# Substitutions in a helical minibinder against TerB

The target was the bacterial tellurium resistance protein TerB: MLEWLKTNAAKARETLTTEVGKYKNRDFMAAIANGCALMSAADGEIKSEEKMKMTGFINNSPELKVFNLNDVIGVFNDACGKFEFDFQIGQAEALKVISKIKSNEGQSRLLVRVVCAVGASDGDFDNKEKAVARLICLELGLNPADFEL

The starting design was a 63-residue minibinder: SKEMEEFLEKVKKNPKLLKEASTIILIALAKALKADSPEDQEKIFQEITKSVVERGKEVLAAQ

Backbone model:
């Protein structure tokens, strides 16, 4: 049971890593980084400890190793800065960046999977992160039910 | 059930199905790691198995 989940989660991450390599580009990388910022702000604010935790997740996510991780973290920090200035502006701007890939359904579906994978890295994925994932789905014109969100 | 277990083995061996079920599997692991008892872990597994099977059948039917 639990061993089945662990084994297949590891294989799912390997599959996602391969797919990220196929779709890599600047807009996709920025969408991932902004999705991570949305996850860090899931509580309705962005705290220093949440930023540090998410930075650790980004650095340790095999799905993102095709990118320069310093660039990913740089975009993530810039997005977090907008949340710190004004939460509504931060959220709107993050969704705007994410929307740039909306025309590519395969890439859009992959974005949702990758952001959820990063957000679930240490087994900490609750209703607040689920709500963020649903928000991303709606922005991309995707059905959250396809992802059990 | 045996039927679900056999389908889960198909998912394990099929990268397309594993990709489609990836979010379900990863979130299920997160919930299972937080569960307080083996009974709660089993409930999570049964729910997620059902979802993985249903999603997998939808993906195969669309081909």
């Amino acid at each position: 049971m639990l061993e089945w989940l662990k084994t297949n989660a590891a294989k799912a991450r390997e599959t996602l890593t391969t797919e990220v390599g196929k779709y890599k580009n600047r807009d996709f990388m920025a969408a991932i980084a902004n999705g991570c910022a949305l996850m860090s702000a899931a509580d309705g604010e962005i705290k220093s400890e949440e930023k540090m935790k998410m930075t650790g997740f980004i650095n340790n996510s095999p799905e993102l190793k095709v990118f320069n991780l310093n660039d990913v973290i740089g975009v993530f920090n810039d997005a977090c800065g907008k949340f710190e200035f004004d939460f509504q502006i931060g959220q709107a701007e993050a969704l705007k960046v994410i929307s740039k890939i909306k025309s590519n359904e395969g890439q859009s579906r992959l974005l949702v999977r990758v952001v959820c994978a990063v957000g679930a890295s240490d087994g900490d994925f609750d209703n607040k992160e689920k709500a963020v994932a649903r928000l991303i789905c709606l922005e991309l014109g995707l059905n959250p039910a396809d992802f059990e969100l | 059930s045996k039927e679900m277990e056999e389908f889960l083995e198909k998912v394990k061996k099929n990268p397309k199905l594993l990709k489609e079920a990836s979010t379900i599997i990863l979130i299920a692991l997160a919930k299972a790691l937080k569960a307080d008892s083996p009974e709660d872990q089993e409930k999570i597994f049964q729910e997620i198995t059902k979802s993985v099977v249903e999603r997998g059948k939808e993906v195969l039917a669309a081909q």

All structures and binding changes described here came from computational prediction rather than experimental observation.

The site included TerB's N-terminal stretch, largely helical, which presented Met1, Trp4, Leu5, Asn8, Ala9 and Lys11. It continued across a helix bearing Arg109, Arg113, Cys116 and Ala117 to the Gly123–Phe125 loop and to Asp146, Phe147 and Glu148 near the C terminus. The binder laid its second helix across this surface. Its first helix met the target's N-terminal helix, and its third reached both ends of the target chain.

Each mutant was built on the best design so far, called the reference, and compared with it. All substitutions were in the binder.

## p.Leu26Val and p.Ile27Leu

This pair was a predicted loss for binding. In the reference, binder Leu26 rested against target Ala9, Arg13 and Ala117, and binder Ile27 against target Phe125. The mutant could not be placed reliably, so its contacts were unknown. Both replacements were hydrophobic, which suggested a problem of length or shape, though neither could be singled out. The starting design remained the reference.

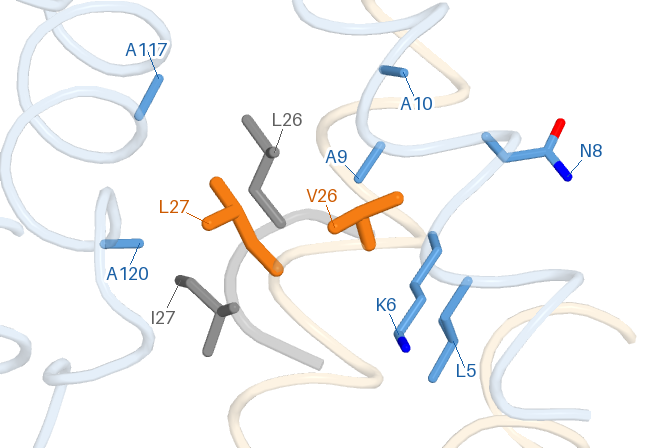
The p.Leu26Val and p.Ile27Leu mutant is laid onto the reference pose near target Ala9 and Ala117, with old side chains gray, new ones orange and target residues blue. Here and below, any dashes link polar atoms that lie close in one sampled model; the text counts only contacts that most of the models share.

## p.Ile25Val and p.Ala30Leu

When these substitutions were applied, predicted binding went down, and both were dropped. Binder Ile25 had touched target Trp4, Asn8 and Ala9, while binder Ala30 sat against target Gly123. Again, no dependable arrangement emerged. Valine may have left a gap, or leucine may have crowded a close approach to the loop.

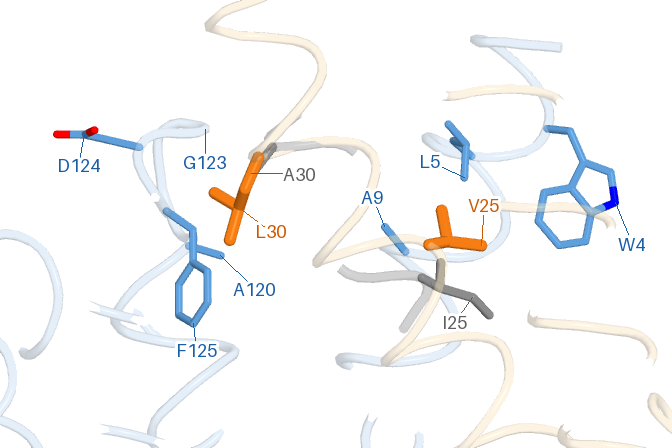
The p.Ile25Val and p.Ala30Leu mutant is overlaid on the reference pose beside target Trp4, Ala9 and Gly123.

## p.Lys12Ser

In the model, p.Lys12Ser improved binding greatly. The lysine, on the binder's first helix, had lain against target Asn8 and Lys11, bringing positive charges together. Serine instead hydrogen-bonded to both residues, although binder Leu18 lost contact with target Ala12. Exchanging repulsion for short polar interactions was the likely benefit. This mutant became the reference.

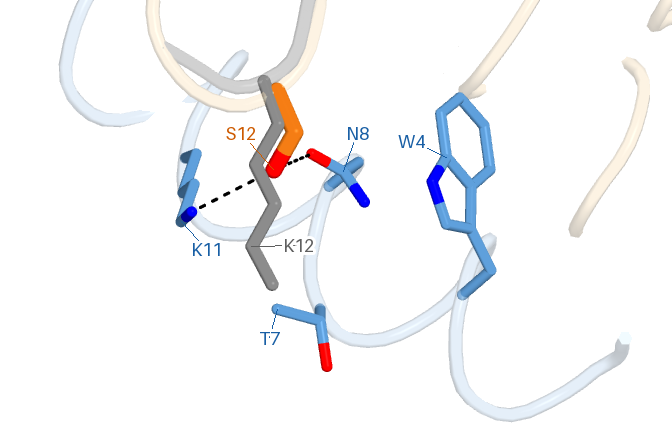
The p.Lys12Ser substitution is shown with target Trp4, Thr7, Asn8 and Lys11.

## p.Leu26Ile and p.Ile48Thr

Together these were a computed gain for binding. Binder Ile26 kept leucine's contacts with target Ala9, Arg13 and Ala117 and added Ala12. On the third helix, binder Thr48 reached target Met1, where isoleucine had lacked a consistent partner. Binder Leu29 also gained target Ala9, while binder Lys19 and Ser22 lost packing against target Arg113 and Leu16, respectively. A closer fit along the target's N-terminal stretch could have come from either substitution, and both were carried forward.

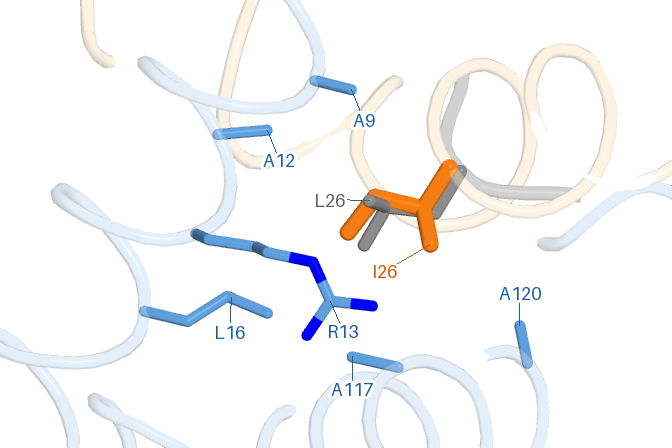
The p.Leu26Ile substitution is shown among target Ala9, Ala12, Arg13 and Ala117.

## p.Lys19Gly and p.Ile27Thr

With this pair in place, modelled binding fell. Binder Gly19 kept the backbone hydrogen bond to target Arg113 but lost lysine's packing against target Thr15 and Glu19. Binder Thr27 still met target Phe125, though threonine offers less hydrophobic surface than isoleucine. Reduced packing, perhaps with glycine's tendency to loosen helices, was a plausible cause. Neither substitution was kept.

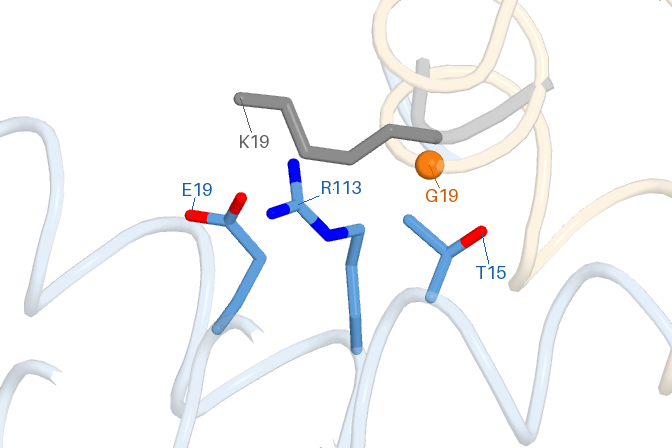
The p.Lys19Gly substitution is shown beside target Thr15, Glu19 and Arg113.

## p.Glu20Trp and p.Lys34Arg

These substitutions were predicted to impair binding severely and were set aside. Binder Glu20 had formed salt bridges with target Arg109 and Arg113, whereas tryptophan only grazed target Arg113 and Asp146. Binder Arg34 preserved lysine's packing on target Gly123 and Asp124 and the salt bridge to the latter. The contacts therefore pointed to the missing negative charge at position 20, although that substitution was not tested alone.

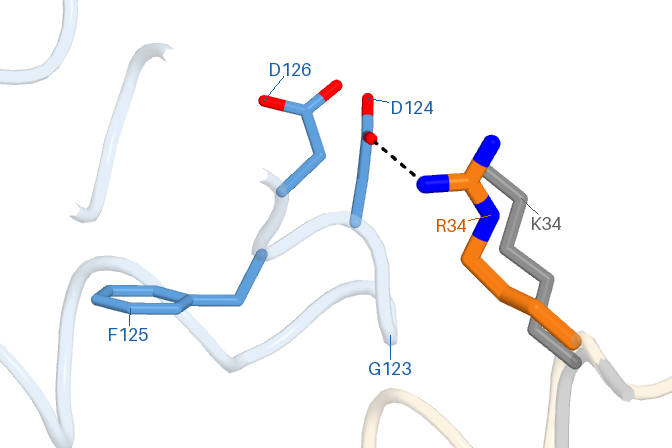
The p.Lys34Arg substitution is shown against target Gly123, Asp124, Phe125 and Asp126.

## p.Glu20Gln and p.Arg55Lys

This combination was a loss for predicted binding. Binder Gln20 hydrogen-bonded to target Arg113 but, being neutral, could not retain glutamate's salt bridges. Binder Lys55 bonded to the backbone of target Asp146 and paired its charge with target Glu148, whereas arginine had paired with Asp146. Even conservative replacements thus appeared to disturb this charged patch, and the reference stood.

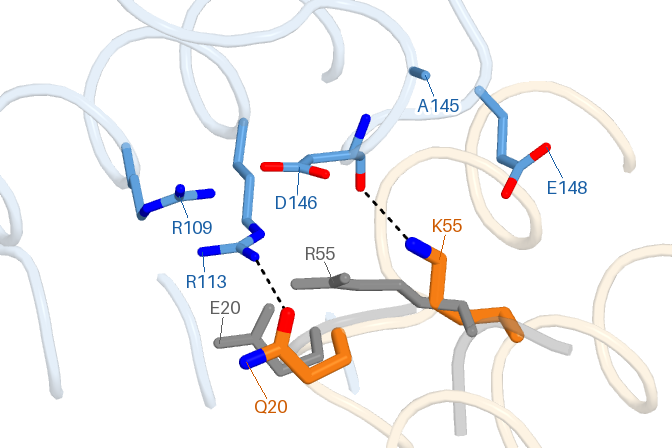
The p.Glu20Gln and p.Arg55Lys substitutions are shown with target Arg109, Arg113, Asp146 and Glu148.

## p.Lys19Leu and p.Phe45Ala

When both were introduced, computed binding went up. Binder Leu19 kept the contacts with target Thr15 and Glu19 and the backbone hydrogen bond to target Arg113, and also packed against that arginine. Charged side chains have hydrocarbon stems, which leucine can cover. Binder Ala45 still touched target Met1 and Leu2 but gave up Leu5.

Elsewhere, binder Ile25, Ile27 and Gln41 gained target Leu5, Cys116 and Leu2, respectively. Removing the phenyl ring may have let the helices settle together, but the two substitutions' contributions could not be separated. This mutant became the reference.

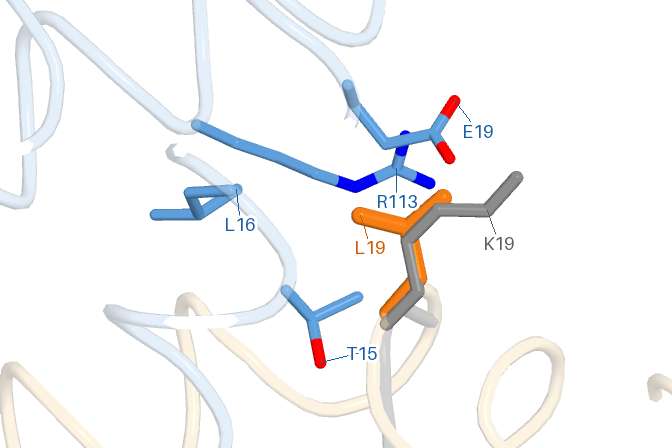
The p.Lys19Leu substitution is shown with target Thr15, Leu16, Glu19 and Arg113.

## p.Leu8Trp and p.Thr23Leu

This pair was expected to weaken binding sharply. Binder Trp8 kept target Trp4 but exchanged target Met1 for Asn8. Binder Leu23 retained target Cys116 and lost Phe147. Binder Ser12 also lost its hydrogen bond to target Asn8, and binder Ile25 came away from target Trp4 and Leu5. Added bulk at either position may have pushed neighbours out of place. The pair was not retained.

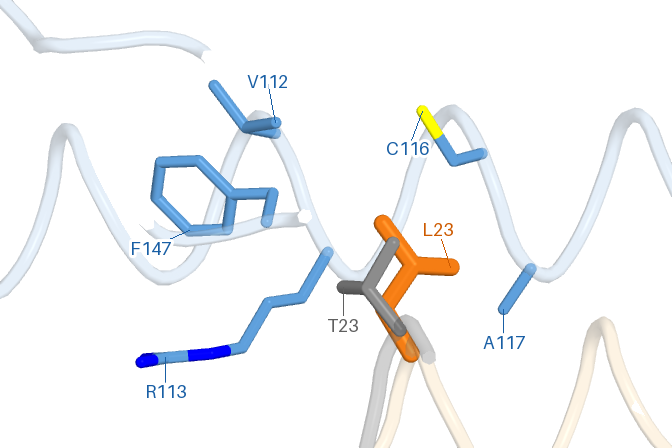
The p.Thr23Leu substitution is shown near target Arg113, Cys116 and Phe147.

## p.Glu5Val and p.Gln46Met

These were roughly binding-neutral in the prediction. Binder position 5 only brushed target Met1 with either side chain, and binder Met46 lay against that residue as glutamine had. Extra hydrophobicity apparently offered little at this edge of the site, so the reference was unchanged.

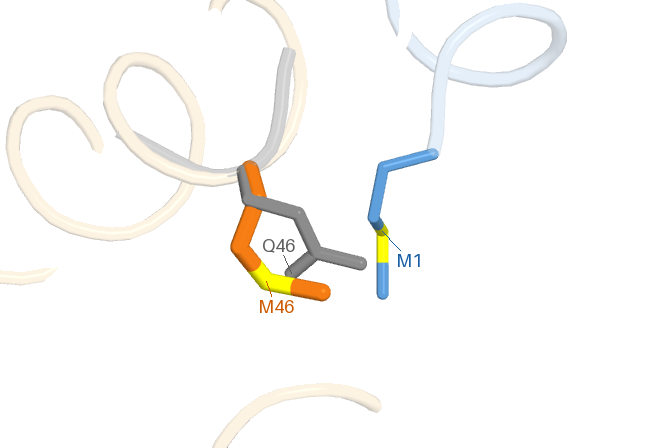
The p.Gln46Met substitution is shown beside target Met1.

## p.Ile25Thr and p.Gln41Asn

Once these were applied, predicted binding declined. Binder Thr25 kept target Trp4, Leu5 and Ala9 but lost Asn8, while binder Asn41 still met target Leu2. The binder's first helix gained contacts with target Trp4, yet binder Ser12 lost a hydrogen bond to target Lys11, and binder Leu18 and Thr23 lost target Ala12 and Phe147, respectively. A smaller, polar residue at position 25 may have suited its largely hydrophobic surroundings poorly. Neither substitution advanced.

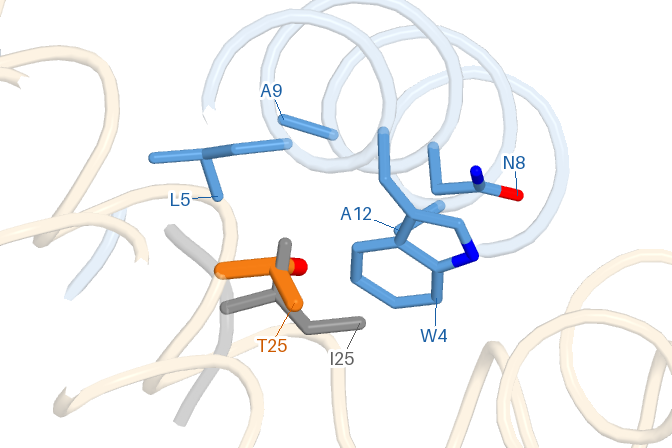
The p.Ile25Thr substitution is shown among target Trp4, Leu5, Asn8 and Ala9.

## p.Leu18Gly and p.Ala45Leu

According to the model, this pair greatly impaired binding, and it was dropped. Binder Leu18 had covered target Lys11 and Ala12, whereas glycine made no lasting contact. The binder adopted a different placement, with its Leu45 against target Met54, Phe57 and Ile58 instead of Met1 and Leu2. Lost packing at position 18 or an altered fit at position 45 could have prompted the move.

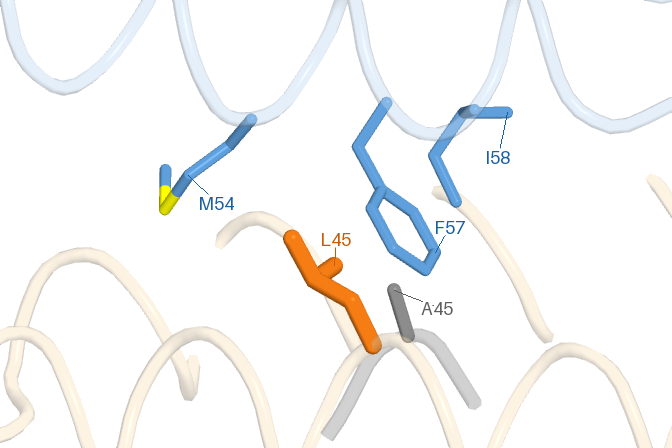
The p.Ala45Leu substitution is shown near target Met54, Phe57 and Ile58, with the reference binder laid onto the new pose.

## p.Glu5Leu and p.Ala45Leu

This pair was a large predicted loss for binding. Binder Leu45 again moved to target Met54, Phe57 and Ile58, and binder position 5 now skimmed target Pro62 and Glu63 instead of Met1. The repeated relocation cast suspicion on the shared p.Ala45Leu, though it was never tested alone. Size was an insufficient explanation, since the larger phenylalanine had occupied the original site. The reference was retained.

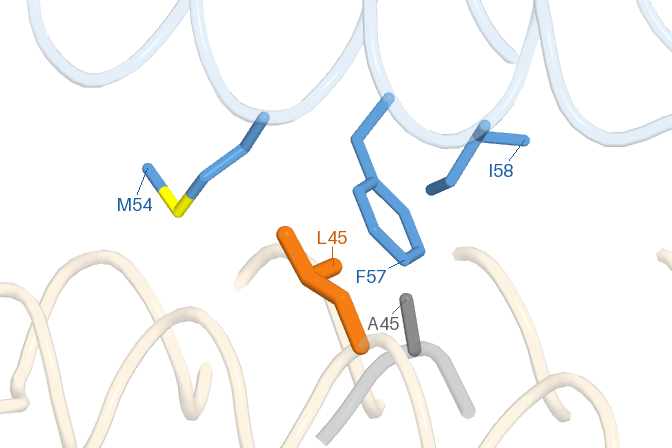
The reference binder is overlaid on this mutant's pose, showing p.Ala45Leu with target Met54, Phe57 and Ile58.

## p.Arg55Phe

With p.Arg55Phe applied, computed binding fell steeply. Despite lying near the positive target Arg109, binder Arg55 had held target Asp146 through packing, a salt bridge and a hydrogen bond to its backbone. Phenylalanine instead met target Leu16 as the binder shifted, and binder Ser12, Ile25 and Ile27 each lost contacts. This single substitution suggested that arginine helped position the whole interface, and Arg55 stayed.

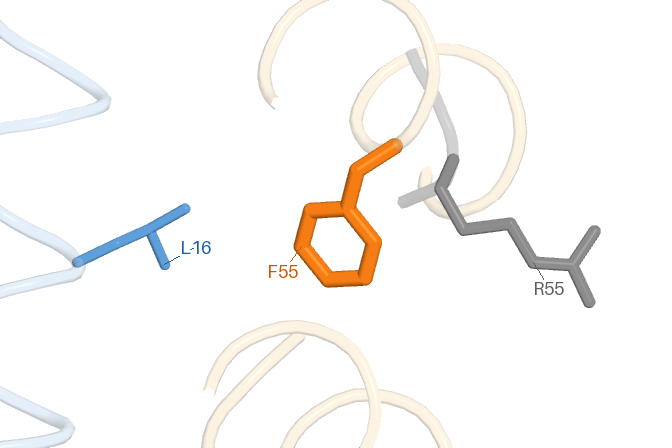
The p.Arg55Phe substitution is shown with target Leu16, with the reference binder laid onto the new pose.

## p.Thr49Gln and p.Arg55Tyr

These were predicted to impair binding heavily, and neither was kept. Binder Gln49 preserved threonine's contacts with target Met1 and Trp4. Binder Tyr55 still touched target Asp146 and bonded to its backbone, but formed no salt bridge. Packing around target Leu2 and Leu5 also changed. The result suggested that a hydrogen bond could not replace arginine's charge pairing, although position 49 may have contributed.

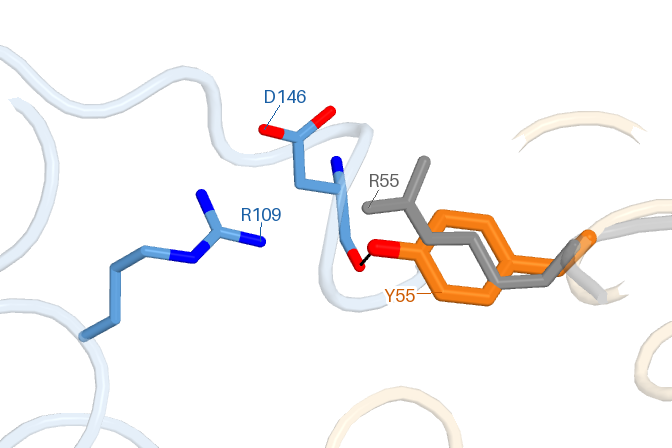
The p.Arg55Tyr substitution is shown with target Arg109 and Asp146.

## p.Gln46Phe

The p.Gln46Phe substitution was essentially neutral for modelled binding. Binder Gln46 had rested against target Met1, and phenylalanine made only glancing contact there. As with methionine earlier, this position appeared tolerant, and the reference stood.

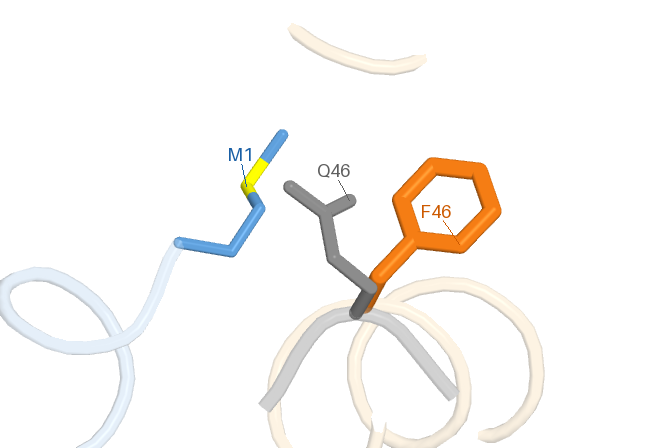
The p.Gln46Phe substitution is shown next to target Met1.

## The resulting design and what TerB favored

The best design carried p.Lys12Ser, p.Lys19Leu, p.Leu26Ile, p.Phe45Ala and p.Ile48Thr. Its predicted binding was far better than the starting design's, and its interface was modelled with confidence.

Its sequence was: SKEMEEFLEKVSKNPKLLLEASTIIIIALAKALKADSPEDQEKIAQETTKSVVERGKEVLAAQ

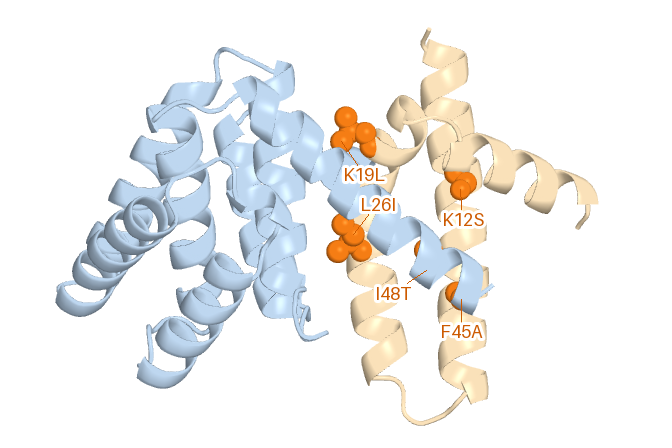
The whole complex is shown with the target pale blue, the binder pale orange and side chains that differ from the start as orange spheres.

The predictions favored a closely fitted, mostly hydrophobic second helix. Binder Leu18, Leu19, Ile25, Ile26 and Leu29 lined the target's N-terminal helix, while binder Thr23 and Ile27 together covered target Cys116, Phe125 and Phe147. On the third helix, binder Ala45 and Thr48 were favored near the target's N terminus, with Thr48 finally resting on target Leu5. Each of these two had arrived with a second substitution, so its individual value remained uncertain.

Around that core, the predictions favored specific polar partners: a small, neutral hydrogen-bonding residue at binder position 12 for target Asn8 and Lys11, glutamate at 20 for target Arg109 and Arg113, and arginine at 55 for target Asp146. Binder position 46 tolerated varied side chains.

The predictions disfavored lysine beside target Lys11 and aromatic replacements for binder Arg55. With the caution due to paired substitutions, they also argued against removing the charge at binder position 20, glycine at 18 or 19, smaller residues at 25, added bulk at 8, 23 or 30, and leucine at 45.